# Fitting a minibinder to an Enterococcus DUF5082 protein

A tryptophan, the only one in the target sequence, sits in a loop between two helices. It marks one end of a long binding site on this DUF5082 domain-containing protein from Enterococcus, where hydrophobic side chains lie among polar and charged ones.

Target sequence: MGTVEKQRKLQDLEEQFYQNKRQIHRQQEEIDHQLVNFRKETGQLVQKIMYLTKNDHWDSRQFYHQMEAIDRNLIHTAQNYARQLEEKEQELTRSYRKETERINETNY

Starting binder, 81 residues: MDFKLKDDDDDDVDDDDKDDDSSFGEETIIKFIKQFSDDLGDIADEFVKDYKDDKKKAKILKYDIKELIDRFKRFLKFFSQ

Backbone model:
């Protein structure tokens, strides 16, 4: 394998690595965006329902308690997904380093 | 917009021997959203009954609940890819 072919393989590998890394980072940003938007819009609707029923005989405590519980579950779910994406990036980086070393060693 | 395609998995007992083992996964959030959507549907029915003398308010409250359910479905879609 000549020096020009080796450099081309390394360049293709690097381009693929950074494309994949950028995609993981976009997914991480999308998790945060989705969670923030969901909590904001849900909170506005919950407040509207609480306001419309505040002087009525309907007991809103169970409704509010259920909304609070699902909010906690959604935060936990988003954190788990973000952790999975961090692990995916670490594996991507490990694979890139190993393949780069393999290609460089072939030049002897 | 119907949970019918994915919301019957609490009746499906294939999750009873393993998947609550702890990793919080997509199936766990799907079950919570399904259960919560059913509970919200009951609340919407309560609004129709309890506010029968104020149909405008009952309608507004019912639609706000339906919007909550719809937002949960969209959020679930994001995690179920």
């Amino acid at each position: 394998m000549g020096t020009v072919e080796k450099q081309r393989k390394l360049q293709d590998l690097e381009e693929q690595f950074y494309q994949n890394k950028r995609q993981i980072h976009r997914q991480q940003e999308e998790i945060d965006h989705q969670l923030v938007n969901f909590r904001k819009e849900t909170g506005q609707l919950v407040q509207k329902i609480m306001y419309l029923t505040k002087n009525d005989h309907w007991d809103s405590r169970q409704f509010y308690h259920q909304m609070e519980a699902i909010d906690r579950n959604l935060i936990h779910t988003a954190q788990n997904y973000a952790r999975q994406l961090e692990e995916k990036e670490q594996e991507l980086t490990r694979s890139y380093r190993k393949e780069t070393e393999r290609i460089n060693e072939t030049n002897y | 917009m119907d949970f019918k395609l994915k919301d019957d998995d609490d009746d499906d007992v294939d999750d009873d021997d393993k998947d609550d083992d702890s990793s919080f996964g997509e199936e766990t959030i799907i079950k919570f959203i399904k259960q919560f959507s059913d509970d919200l549907g009951d609340i919407a029915d309560e609004f129709v009954k309890d506010y029968k003398d104020d149909k405008k308010k009952a309608k507004i409250l019912k639609y706000d609940i339906k919007e909550l359910i719809d937002r949960f479905k969209r959020f679930l879609k994001f995690f179920s890819q």

All structures and binding effects described here are computed, and none has been measured.

The binder lays two helices along the site, from the target's W58 and D56 at one end, past F63 and F38, to I31 and Y81 at the other. Each design adds binder mutations to the working design, the best so far, and is compared with it.

## Design 1

What happens with F47D/F72I, one mutation in each helix?

Result: A large loss in binding is predicted, with no reliable pose. Binder F47 normally rests against target T53 and W58, and binder F72 against target F38 and I70. Aspartate brings charge to one hydrophobic contact while isoleucine shrinks the other, so either could be responsible. The starting binder remains the working design.

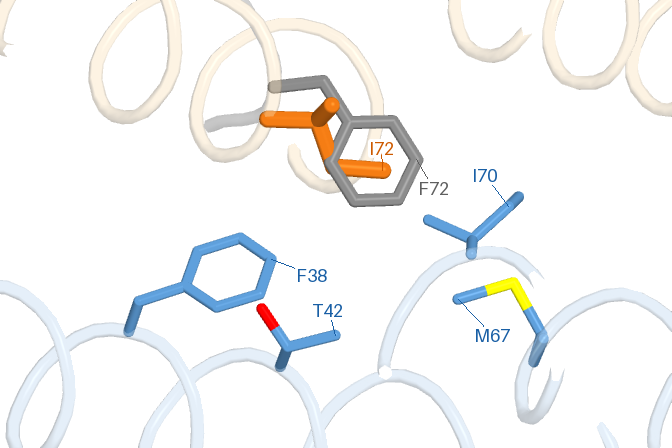
F72I near target F38, T42, M67 and I70, with the old side chain gray, the new one orange and target residues blue. Dashes in these pictures mark polar contacts in a single prediction; some don't hold up in repeat predictions, and the text doesn't count them.

## Design 2

How does I43Q/L61F affect binding?

Result: Predicted binding is about the same. In the binder's first helix, Q43 keeps isoleucine's contact with target W58 but loses F63. In the second, F61 keeps leucine's contacts with target I49, L52 and T53 and also reaches W58. The two changes may offset each other, and neither is kept.

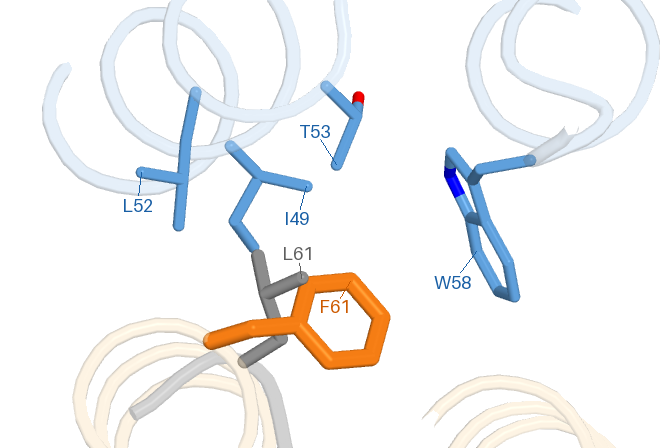
L61F beside target I49, L52, T53 and W58.

## Design 3

What follows from F24Y/F36E/K57M/E67V?

Result: The binder is predicted to bind much more weakly. Binder M57 still touches target L52 but lacks lysine's hydrogen bond to that backbone and its salt bridge to target D56. Binder E36 puts a charge against the target's hydrophobic I70, where phenylalanine sat. Both are plausible costs. Binder V67 keeps target L45 and binder Y24 newly touches target H76, but all four mutations are dropped.

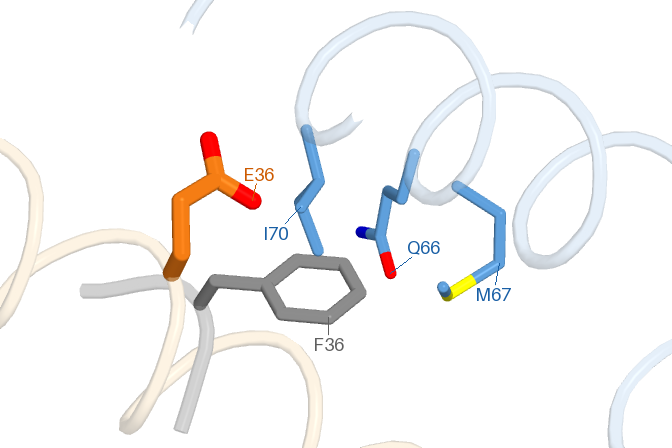
F36E near target Q66, M67 and I70.

## Design 4

How does the binder fare with F36T/Y51K/I60V/D64L?

Result: This is a predicted loss, and the pose shifts. Binder Y51, in the loop between the helices, hydrogen-bonds to target D56, which lysine only grazes. Binder L64 gives up aspartate's salt bridge to target K48 and its contact with L45. Binder T36 adds target Q66 and binder V60 settles against target L52, but these seem not to repay the lost polar bonds. The working design stays.

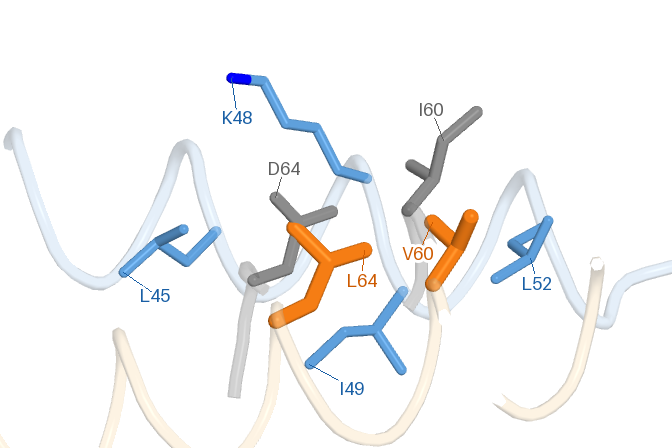
D64L and I60V beside target L45, K48, I49 and L52.

## Design 5

What does F47Q/L68E do?

Result: Much weaker binding is predicted, and the binder finds no dependable placement. Binder L68 sits mid-interface among target T42, L45, F63 and M67, where burying glutamate's charge is probably costly. Glutamine also removes the binder's ring from beside target W58, so the causes cannot be separated. Neither mutation is kept.

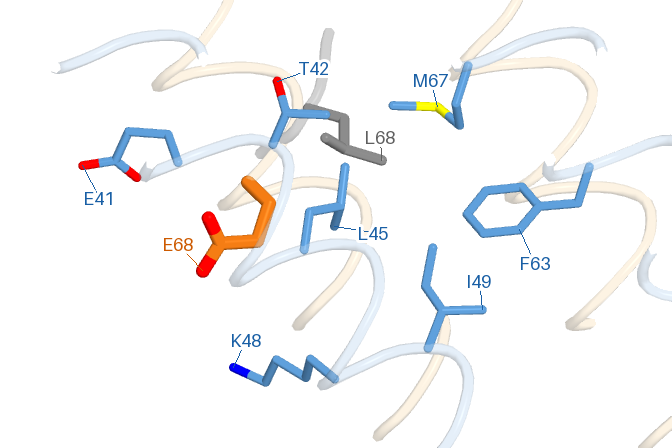
L68E with target residues including T42, L45, F63 and M67.

## Design 6

What comes of R71E/F79Y, both in the second helix?

Result: The predicted loss is large, and the pose is uncertain. Binder R71 lies along target F38, E41 and L45, so glutamate there may be repelled by E41. Tyrosine adds a hydroxyl to the binder ring that meets target T77, A78 and Y81, with unknown effect. Both are set aside.

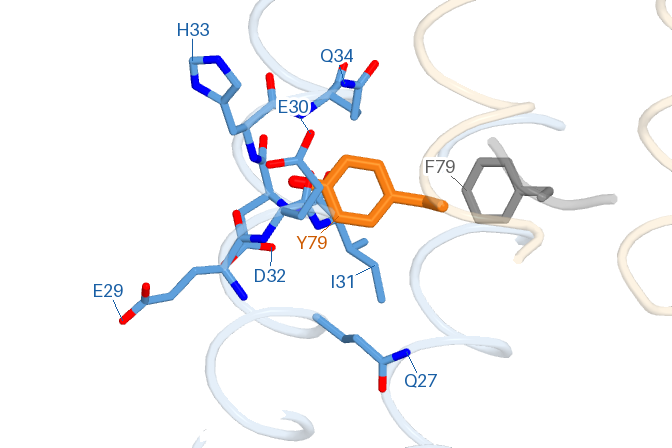
F79Y, overlaid on the earlier pose, near target Q27, E30, I31 and Q34.

## Design 7

How does D14L/L68I compare?

Result: This design is predicted to bind more tightly. Binder I68 meets the same target residues as leucine did: T42, L45, F63 and M67. Elsewhere, binder D39, I65 and F79 pick up target Q66, I49 and I31 respectively, while binder F78 loses target Y81. The branched side chain may seat the helix better, although binder loop residue 14, which has no lasting target contact, could act indirectly. Both mutations enter the working design.

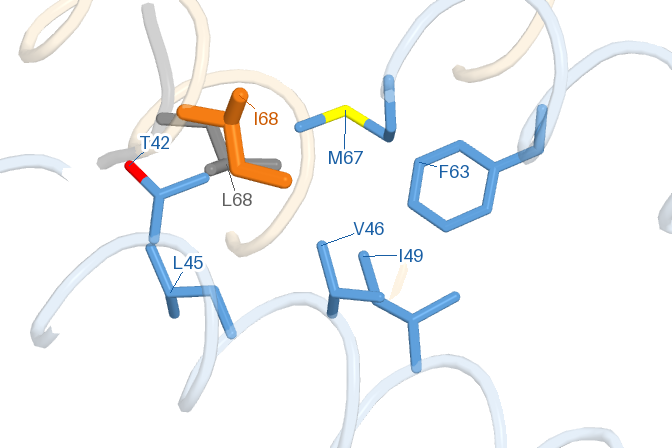
L68I among target T42, L45, V46, I49, F63 and M67.

## Design 8

What is the effect of Y51E/F79L?

Result: Predicted binding falls sharply, leaving no trustworthy pose. Glutamate replaces the binder's hydrogen-bond donor to target D56 with a like charge, a likely source of repulsion. Leucine reduces the binder side chain facing target I31, T77, A78 and Y81, but this pair cannot show whether that matters. The working design is unchanged.

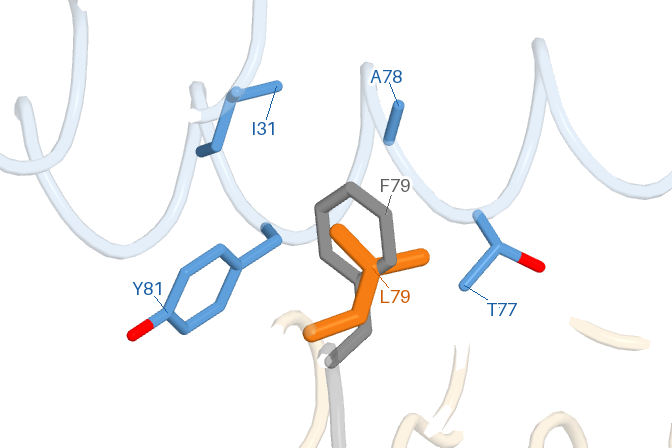
F79L near target I31, T77, A78 and Y81.

## Design 9

What happens with K4M/S23T/I43H/Y51S?

Result: A large loss is predicted, without a settled pose. Binder K4 and S23 have no regular target partners, so suspicion falls on the other two positions. Histidine is more polar than the isoleucine lying against target Q62 and F63, and serine is probably too short to reach target D56 as tyrosine does. None is carried forward.

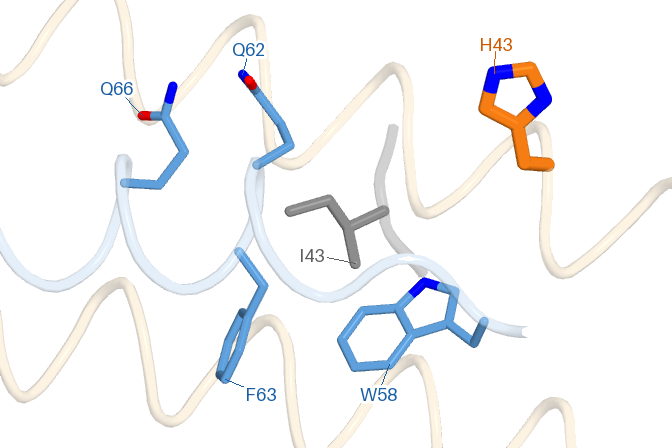
I43H, overlaid on the earlier pose, near target W58, Q62, F63 and Q66.

## Design 10

Does F3M/K57M change predicted binding?

Result: The binder is expected to bind far more weakly, and its placement is unclear. Binder F3 lies in a loop with no steady hold on the target, making K57M the likelier cause. As in design 3, methionine lacks the charged amine that engages target D56 and the L52 backbone. The pair is discarded.

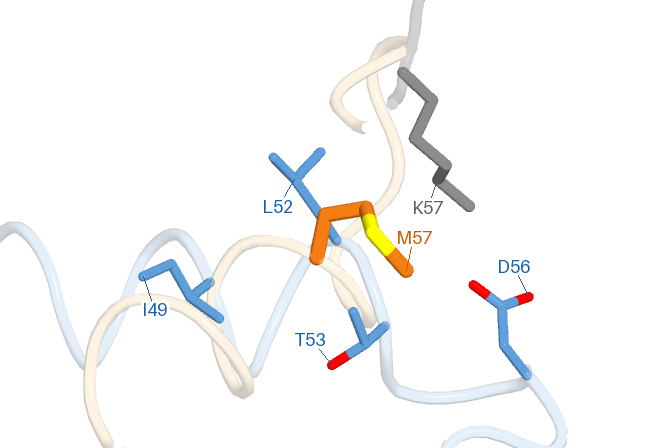
K57M, overlaid on the earlier pose, near target I49, L52, T53 and D56.

## Design 11

What does F3L/D15Y do in the binder's long opening loop?

Result: Predicted binding hardly moves. Neither position contacts the target consistently before or after mutation, which fits the lack of effect. The working design stays as it is.

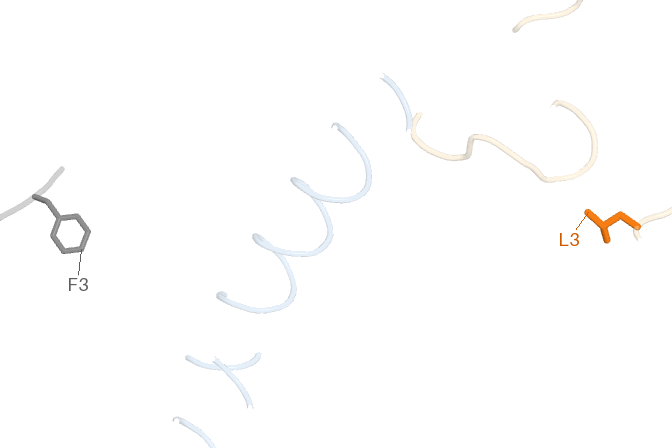
F3L, with the old binder overlaid on the new pose and no target residue near enough to draw.

## Design 12

How does L61I/F72L fare in the second helix?

Result: Weaker binding is predicted, along with a shifted pose. Binder I61 holds target I49 and L52 but loses T53, and nearby binder I65 loses target I49. Binder L72 keeps phenylalanine's contacts with target F38, I70 and L74. The lost contacts suggest that isoleucine fits position 61 less well, though it is not tested alone. Neither mutation is adopted.

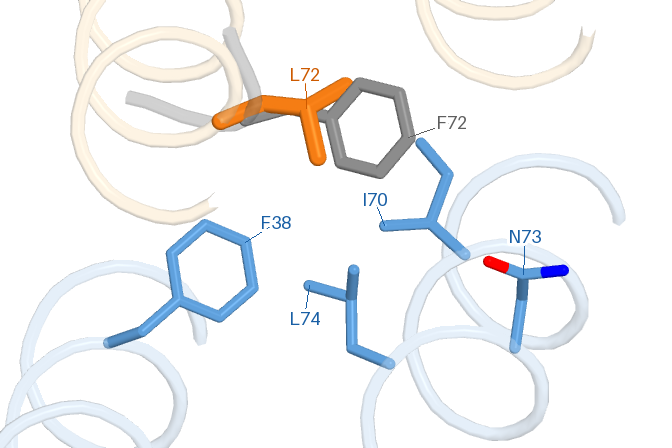
F72L beside target F38, I70, N73 and L74.

## Design 13

What follows from F47W/F79I, at opposite ends of the interface?

Result: The prediction is a large loss, and the binder moves. Binder W47 adds target I49 to T53 and W58, while binder I79 keeps target T77 and Y81 but loses I31 and A78. Binder F75 also leaves target F38. A bulkier ring at one end and poorer packing at the other may unseat the helices, so staying hydrophobic is apparently not enough. Both are dropped.

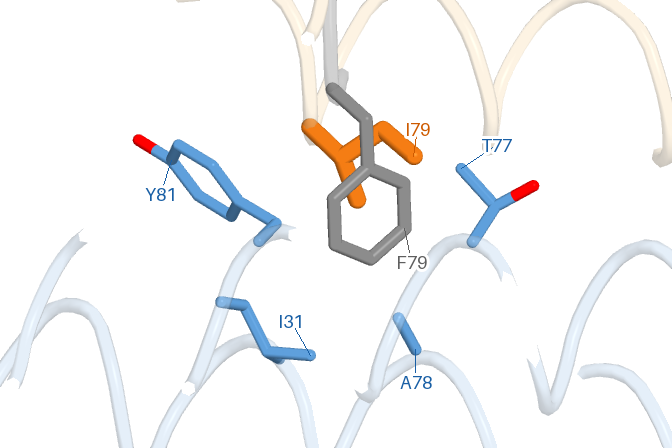
F79I near target I31, T77, A78 and Y81.

## Design 14

What is the effect of D11S/R71E?

Result: This design is predicted to bind much more weakly, with no credible pose. Binder D11 has no lasting target contact, whereas binder R71 now forms a salt bridge to target E41 and lies against F38. Charge reversal beside E41 is the probable cause, consistent with design 6. The working design is retained.

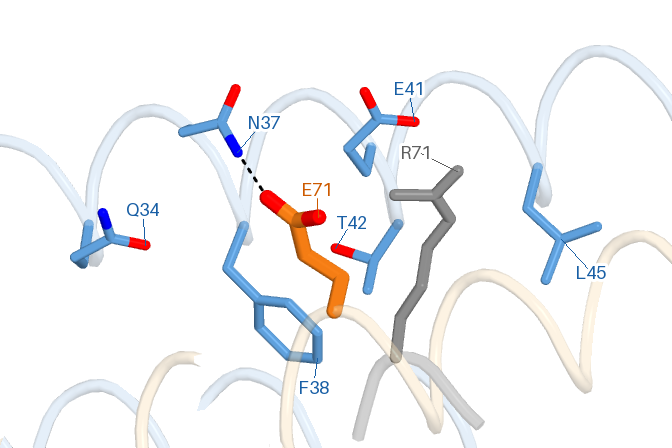
R71E with target residues including F38, E41, T42 and L45.

## Design 15

How does D16Q/F32I affect the binder?

Result: It brings a predicted gain. Binder I32 only brushes target N73, against which phenylalanine packed, and binder loop residue 16 stays off the target. Meanwhile binder F72, F75 and F79 gain target N73, T77 and Q34 respectively. Trimming the first helix may let the second settle closer, but neither mutation can be credited alone. Both join the working design.

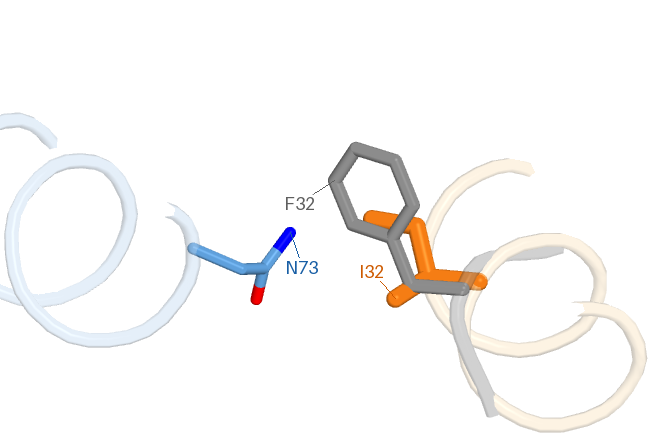
F32I beside target N73.

## Design 16

What comes of F72Y/F78L?

Result: Binding is predicted to weaken, and the pose changes. Binder Y72 keeps target F38, I70 and L74 and hydrogen-bonds to N73. Binder L78 keeps target Q34 but trades E30 for I31. Binder F75 and F79 lose their new contacts with target T77 and Q34, so the shift may cost more than the hydrogen bond returns. The pair is not kept.

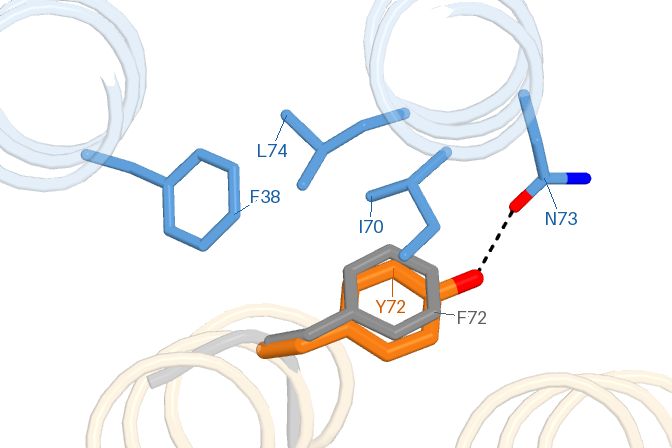
F72Y beside target F38, I70, N73 and L74.

## Design 17

What happens with F47Y/I60V/I68M/R71Y?

Result: A steep predicted loss leaves the pose unresolved. Tyrosines add a hydroxyl to the binder ring beside target W58 and remove the salt bridge to target E41. Methionine reshapes the central contact with target F63 and M67, while binder residue 60 is only marginally at the interface. No single cause stands out, and the working design stays.

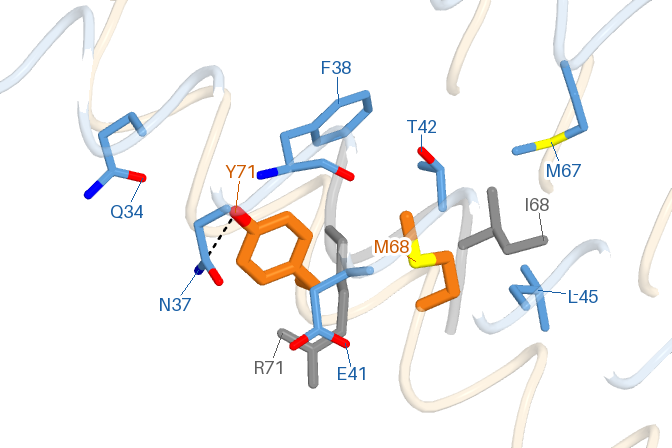
I68M and R71Y with target residues including F38, E41, T42, L45 and M67.

## Design 18

How does V13I/R71N/F75V/F79L compare?

Result: Tighter binding is predicted. Binder N71 stays against target F38 and hydrogen-bonds to T42, while binder R74 takes over the salt bridge to target E41. Binder V75 keeps only target F38 and L74. Binder L79 retains target I31 and T77 and exchanges Q34 and Y81 for L74 and A78, and binder L76 now reaches target L74. Binder I13 remains off the target.

The smaller side chains may let this end of the helix nest better as a group. F79L also appears in design 8, so that loss may owe more to Y51E. All four mutations enter the working design.

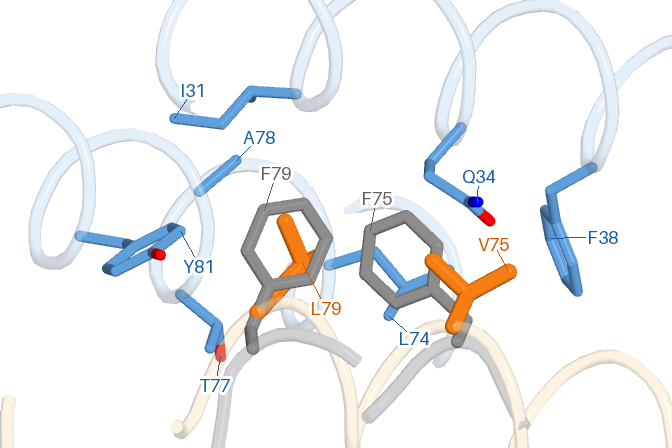
F79L and F75V near target I31, Q34, F38, L74, T77, A78 and Y81.

## Design 19

What does E27D/F72L do?

Result: No appreciable change in binding is predicted. Binder L72 keeps target I70 and L74 and adds F38, although binder L79 loses target L74. Binder residue 27 has no steady target contact either way. Position 72 apparently tolerates leucine here, which points tentatively to L61I in design 12. Neither mutation is kept.

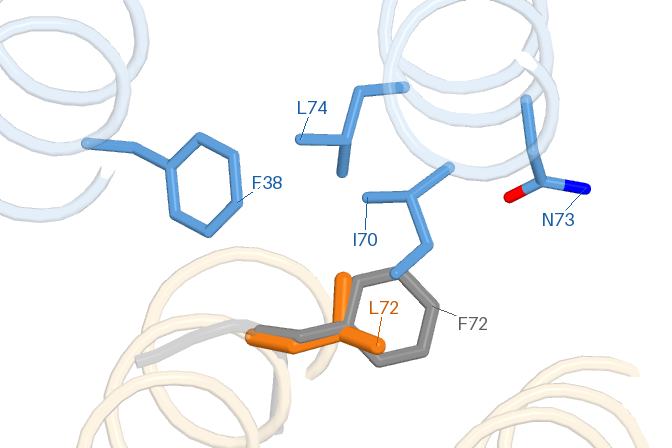
F72L near target F38, I70, N73 and L74.

## The best design

Design 18 is the best overall, carrying V13I/D14L/D16Q/F32I/L68I/R71N/F75V/F79L. It is predicted to bind much more tightly than the starting binder, with a confidently modelled interface.

Final sequence: MDFKLKDDDDDDILDQDKDDDSSFGEETIIKIIKQFSDDLGDIADEFVKDYKDDKKKAKILKYDIKEIIDNFKRVLKFLSQ

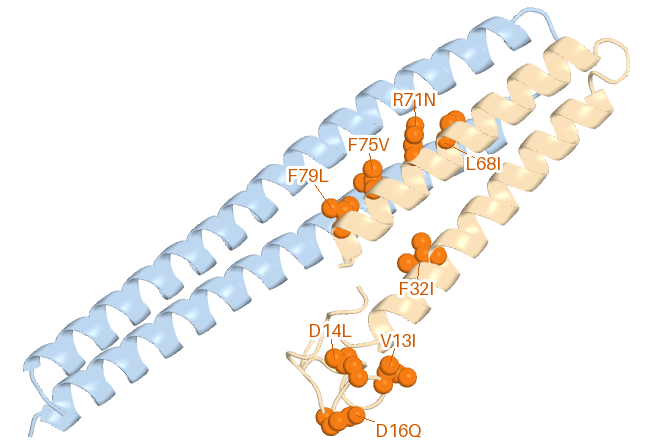
The final complex, with the target pale blue, the binder pale orange and side chains that differ from the start as orange spheres.

## What this target wants

Because mutations come in groups, these preferences are inferences. At the target's tryptophan loop, the predictions favor binder F47 against W58, binder Y51 hydrogen-bonded to D56, and binder K57 engaging D56 and the L52 backbone. Every design that replaces one of these three shows a predicted loss.

In the middle, they favor hydrophobic side chains at binder positions 36, 40, 43, 61, 65, 68 and 72, covering target L45, I49, F63, M67, I70 and L74. Isoleucine suits position 68, and phenylalanine or leucine suits 72. Along the edge, the best design pairs binder D64 with target K48, binder R74 with target E41, and binder N71 with target T42.

Toward target I31 and T77, the predictions favor the compact binder residues I32, V75 and L79, with F78 retained. They disfavor acidic binder residues facing target D56 or E41, charges on the hydrophobic patches, and added contacts that come at the expense of the overall fit.